# Design review: a minibinder against a DUF190 domain-containing protein

Target sequence, possibly a single domain of the DUF190 domain-containing protein: MKVETQGVLLRMFIGESDQYRGMPLYHAIVLKIRELGMSGATVLRGVEGFGAHSRIHTANILRLSQDLPIVIEVIDTEERIRRLVEYLDRMVPEGLLMTVEGVRIIRYARTPGEGKGTPGQEKG

Starting minibinder, 68 residues: SDDEVRISIYFFENKILVSILPEEMTEEARKFIRKFIRLLRKDLEGELKLHEIEQSGNTIIVIFVKKN

The site centered on a target strand, G40 to R45, and a neighboring helix carrying Y26, H27, V30, L31, I33 and R34. The binder's first strand paired with the target strand through backbone hydrogen bonds, while its first helix reached from target R45 across to R34. All structures and outcomes here were computed, and none was measured in an experiment.

Substitutions always refer to the binder, and each design was compared with its parent, the best design up to that point.

## Design 1: I9T, Y10S, L39F, L44A

Checked in silico, I9T, Y10S, L39F and L44A together looked like a major downgrade. In the parent, binder I9 rested against target V30, L39 against target P24 and H27, and L44 against target R34, while Y10 only grazed the site. The variant could not be placed reliably. Loss of hydrophobic surface at positions 9 and 44 may have contributed, but neither change was isolated.

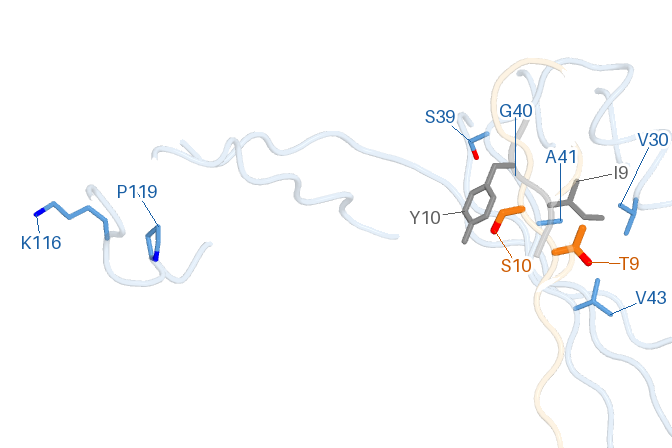
I9T and Y10S near target V30, S39, G40 and A41, with old side chains in gray, new ones in orange and target residues in blue. The close-ups each come from a single predicted structure, whose polar contacts are dashed; the text follows the consensus of the predictions, so the two can differ.

## Design 2: V5Y, R6H, L40F, D43E

The variant with V5Y, R6H, L40F and D43E was predicted to perform far worse against the target than the parent. Binder V5 had paired with the backbone of target R45, R6 had lain against target L44, and D43 had hydrogen-bonded to target H27. Binder L40 had made little contact. No dependable complex emerged to show which change did the damage.

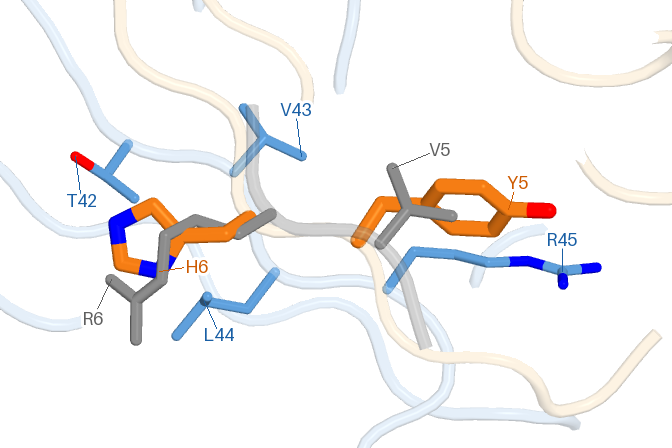
R6H and V5Y, overlaid on the parent's pose, beside target T42, V43, L44 and R45.

## Design 3: E28S

The modeled complex suggested that E28S tightened binding. On the binder's first helix, a salt bridge to target R45 became a hydrogen bond from serine. Binder V5 also gained packing against that arginine, although binder S8 lost its hydrogen bond to target T42. The shorter side chain may have let R45 settle against the binder strand. This design became the parent.

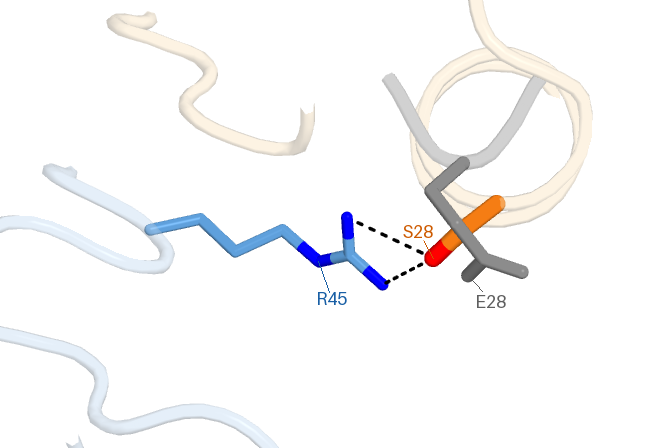
E28S beside target R45.

## Design 4: E4A, F12E, L39G, D43S

With E4A, F12E, L39G and D43S, predicted binding held steady. Binder position 4 gave up most of its contact with target G46 and V47, position 12 let go of target E122, and F36 lost target V43. Binder G39 traded side-chain packing for a backbone hydrogen bond to target H27, while S43 preserved the aspartate's hydrogen bond to that histidine. The replaced side chains seemed dispensable in this combination, but the parent was kept.

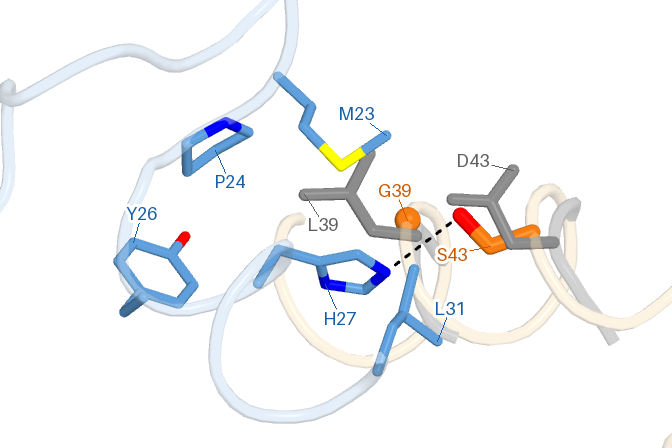
D43S and L39G near target P24, Y26, H27 and L31.

## Design 5: D3E, E4Y, I9Y, L44Q

The predicted outcome for D3E, E4Y, I9Y and L44Q was a large loss in binding. The parent's contacts at these positions spanned the site, from target R45, G46 and V47 to V30 and R34, and the variant had no trustworthy placement. Tyrosine may have been too bulky for the space binder I9 filled beside target V30, though the other changes could also have been responsible.

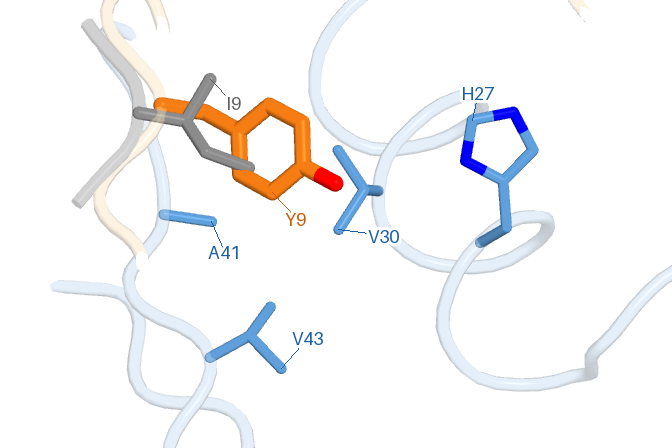
I9Y among target H27, V30, A41 and V43.

## Design 6: D2N

In silico, D2N looked like a wash. Neither aspartate nor asparagine at this binder loop position made a lasting contact with the target, which probably explains why removing the charge mattered little. It was not carried forward.

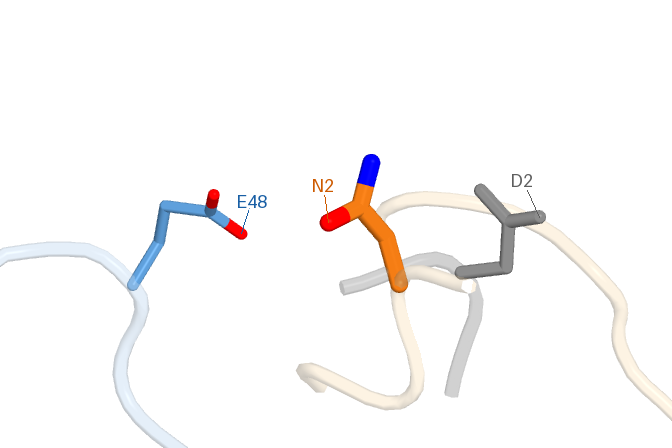
D2N shown with target E48.

## Design 7: D3W, R6K, I7M, F32L

The D3W, R6K, I7M and F32L variant performed far worse than the parent in the prediction. Binder W3 leaned on target L44 in place of the backbone hydrogen bond to R45, and L32 kept target Y26 and R45 but no longer reached E16 or I70. Binder K6 and M7 retained their predecessors' contacts. The binder also shifted, and its V5, I9 and F36 lost packing against target R45, V30 and V43, respectively. The changes at positions 3 and 32 were plausible causes.

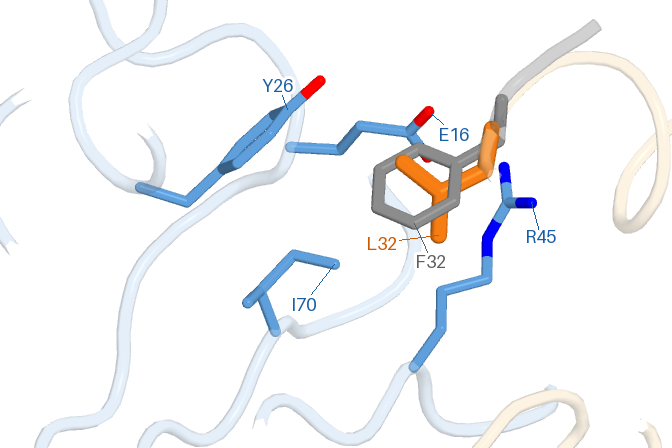
F32L among target E16, Y26, R45 and I70.

## Design 8: E4D, F11M, L40H, D43I

Modeling suggested that E4D, F11M, L40H and D43I greatly loosened binding. The ring of binder F11 had nestled against target I33, R34, S39 and G40, and a flexible methionine may have filled that space poorly. Isoleucine at binder position 43 also had no side-chain group to hydrogen-bond with target H27. Both explanations remained tentative because the variant's position on the target was uncertain.

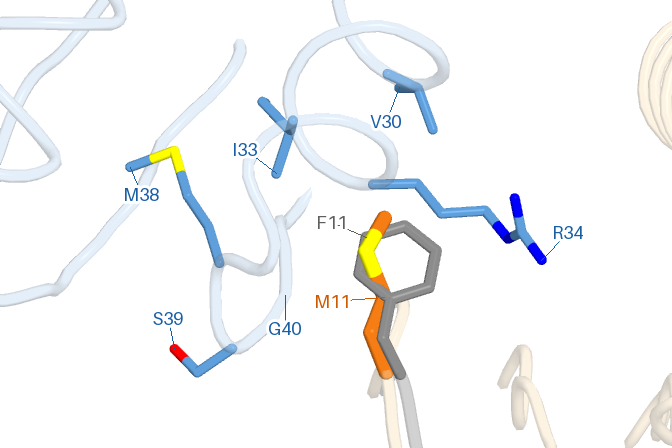
F11M near target I33, R34, S39 and G40.

## Design 9: S8D

With S8D, predicted binding weakened sharply. Serine on the binder's first strand had only brushed target A41 and T42, whereas aspartate formed a hydrogen bond to T42. The contacts did not explain the loss.

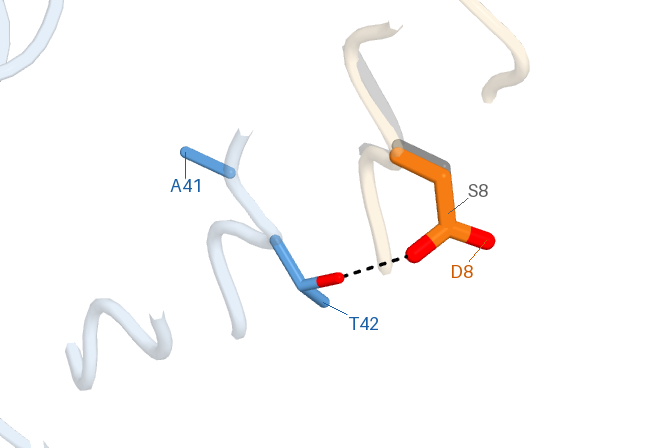
S8D beside target A41 and T42.

## Design 10: E4A, S8D, Y10F, F12K

Relative to the parent, the computed binding outcome for E4A, S8D, Y10F and F12K was a gain. Binder D8 again hydrogen-bonded to target T42. Binder A4 largely withdrew from target G46 and V47, F10 remained marginal near target S39 and G40, and K12 lost the contact with target E122.

Since S8D alone had fared badly, its companions collectively more than offset it. Removing a glutamate and adding a lysine may have balanced the new negative charge, but no single substitution could be credited. All four joined E28S in the new parent.

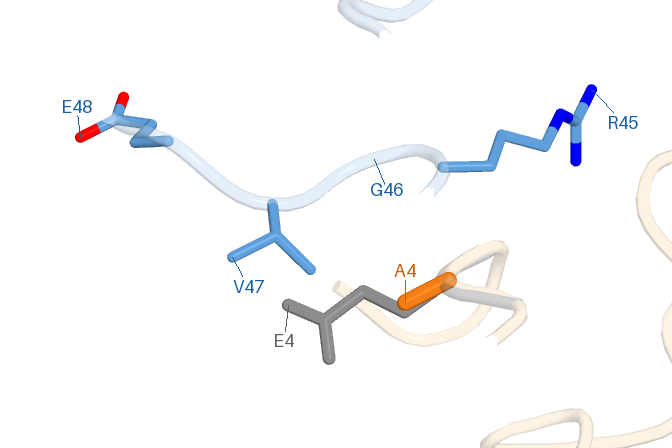
E4A near target R45, G46, V47 and E48.

## Design 11: I9V, I16Q, F32Y, L48R

Checked computationally, I9V, I16Q, F32Y and L48R looked like a severe downgrade. They shortened the side chain facing target V30, added a hydroxyl to the ring lying by target Y26 and I70, and replaced hydrophobic residues near target R34 with polar or positive ones. Repulsion between binder R48 and target R34 was conceivable, but there was no reliable complex to support it.

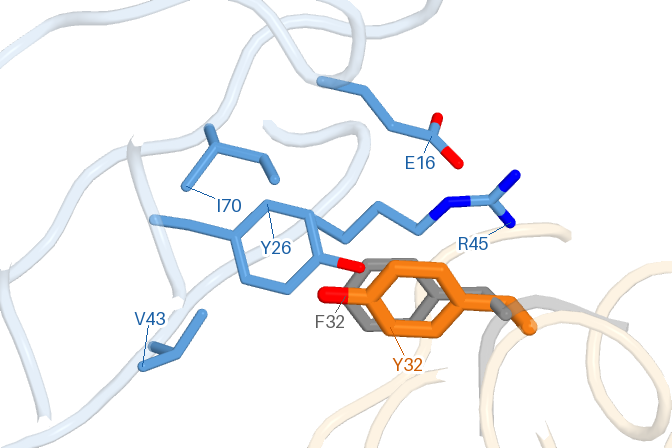
F32Y, overlaid on the parent's pose, among target E16, Y26, V43, R45 and I70.

## Design 12: A4H

The A4H variant was predicted to perform worse than the parent. Where alanine in this binder loop had hardly met the target, histidine lay against target G46 and V47 and hydrogen-bonded to the G46 backbone. The added contacts left the decline unexplained and, as with S8D alone, a new hydrogen bond did not signal a better design.

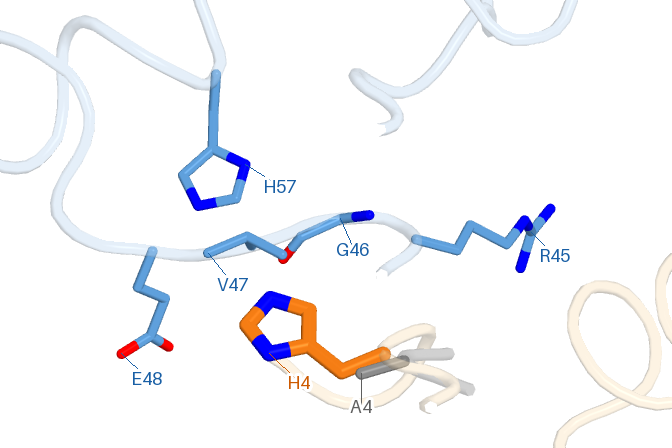
A4H near target R45, G46, V47 and E48.

## Design 13: I7M, L39D, L40P, L44A

The model suggested that I7M, L39D, L40P and L44A loosened binding severely. Binder I7 had paired with target V43, and the leucines had faced the target between P24 and R34. No convincing arrangement was found for the variant. Proline lacks the backbone NH that a helix uses for hydrogen bonding, so L40P may have distorted the binder helix while the neighboring changes stripped its hydrophobic face.

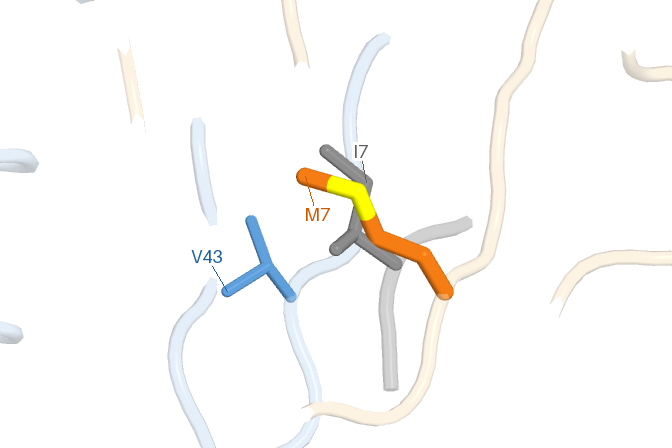
I7M beside target V43.

## Design 14: L40F

With L40F, computed binding stayed about level. The larger side chain on the binder helix made firm contact with target V30, which leucine had only skimmed, but binder D43 lost its packing against target H27. These effects may have canceled, and the parent was retained. The result also suggested that L40F alone did not account for design 2.

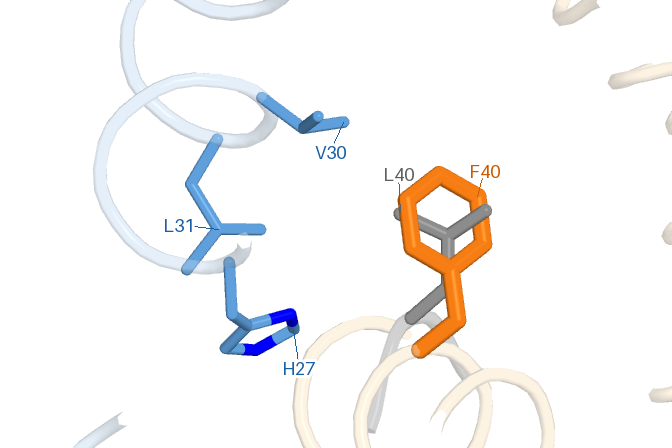
L40F near target H27, V30 and L31.

## Design 15: F32I

The modeled binding outcome for F32I was a heavy loss. Phenylalanine on the binder helix had touched target E16, Y26, R45 and I70, whereas isoleucine reached only R45. Binder D3, V5 and S28 also lost hydrogen bonds or packing with that arginine. The flat ring probably both filled this pocket and held R45 in place for its other partners, a job for which a shorter, branched side chain was poorly shaped.

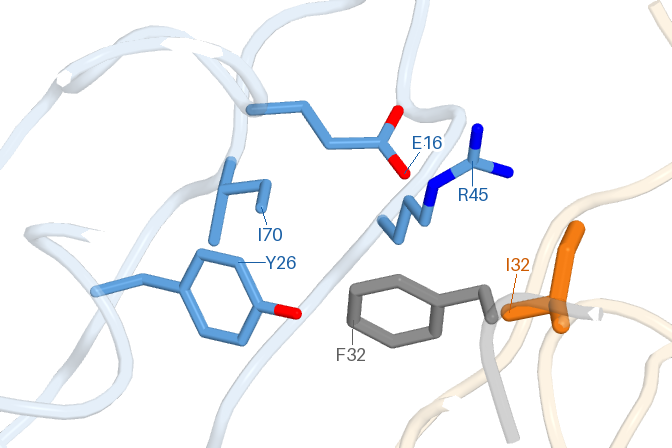
F32I among target E16, Y26, R45 and I70.

## Design 16: D3V

Evaluated in silico, D3V looked like a downgrade. This binder loop position lost its backbone hydrogen bond to target R45 and instead rested against target L44, as tryptophan had in design 7. A hydrophobic side chain may have drawn the loop into a less useful position.

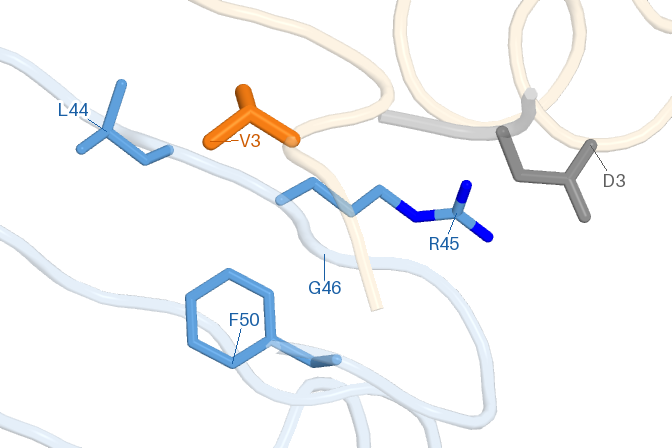
D3V near target L44, R45, G46 and F50, with the parent overlaid on the variant's pose.

## Design 17: D8N, F32A, E47R, L48H

The D8N, F32A, E47R and L48H variant was predicted to fall far short of the parent. Alanine removed the ring at binder position 32, and E47R turned the salt-bridge partner of target R34 into a like charge. Either could have been costly, but with the binder's placement unresolved, neither could be separated from the changes at positions 8 and 48.

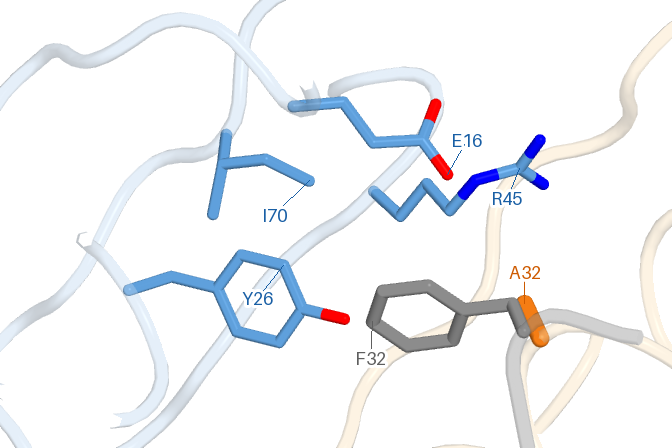
F32A among target E16, Y26, R45 and I70.

## Design 18: F11Y, K35L, L44Y, L48A

The modeled complex suggested that F11Y, K35L, L44Y and L48A loosened binding. Binder Y11 kept its backbone pairing with target S39 but lost target I33, and binder I9 came away from target V30. Binder Y44 still met target R34, positions 35 and 48 contributed little, and binder K66 now brought a like charge near R34. The hydroxyl on Y11 may have suited the nonpolar surface at I33 poorly, though it was not tested alone.

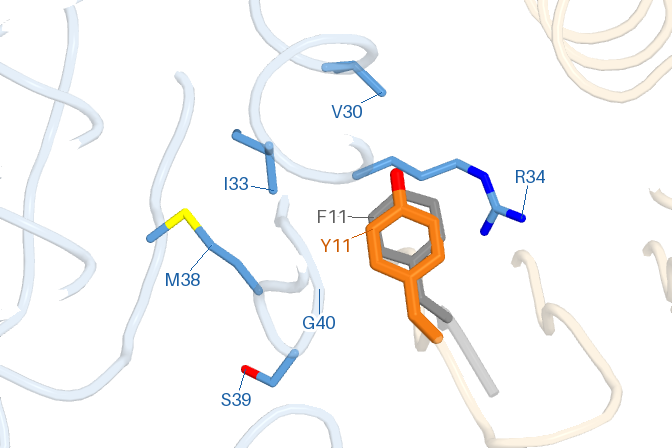
F11Y near target V30, I33, R34, S39 and G40.

## The best design

Design 10 was the best overall. It carried E4A, S8D, Y10F, F12K and E28S, had a confidently modeled interface, and was predicted to bind far better than the start.

Final sequence: SDDAVRIDIFFKENKILVSILPEEMTESARKFIRKFIRLLRKDLEGELKLHEIEQSGNTIIVIFVKKN

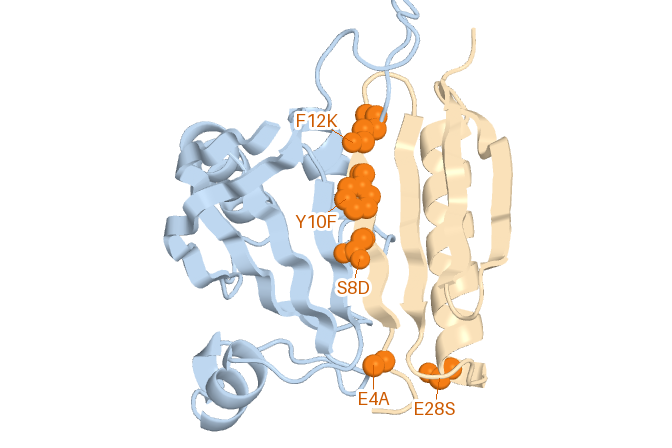
The whole final complex, with the target in pale blue, the binder in pale orange and side chains that differ from the start as orange spheres.

## What this target wants from a binder

The predictions favored a binder strand whose V5, I7, I9 and F11 paired through the backbone with target R45, V43, A41 and S39. Hydrophobic I9 and F11 also covered target V30 and I33. Every design replacing either fared worse, although always alongside other substitutions.

The clearest side-chain preferences surrounded target R45: phenylalanine at binder position 32, serine over glutamate at 28, and aspartate over valine at 3. Nearby, alanine was preferred to histidine at position 4. Aspartate at 8, facing target T42, was favored only together with A4, F10 and K12.

Along the target helix, the best design offered H27 a hydrogen bond from binder D43, and met R34 with hydrophobic I16 and L44 and acidic E47. This region allowed some latitude, since L40F was neutral, as was a combination containing L39G and D43S.

The predictions argued against an aliphatic residue at binder position 32, a hydrophobic one at 3, and S8D on its own. More tentatively, they disfavored proline in the contact helix and positive charge near target R34.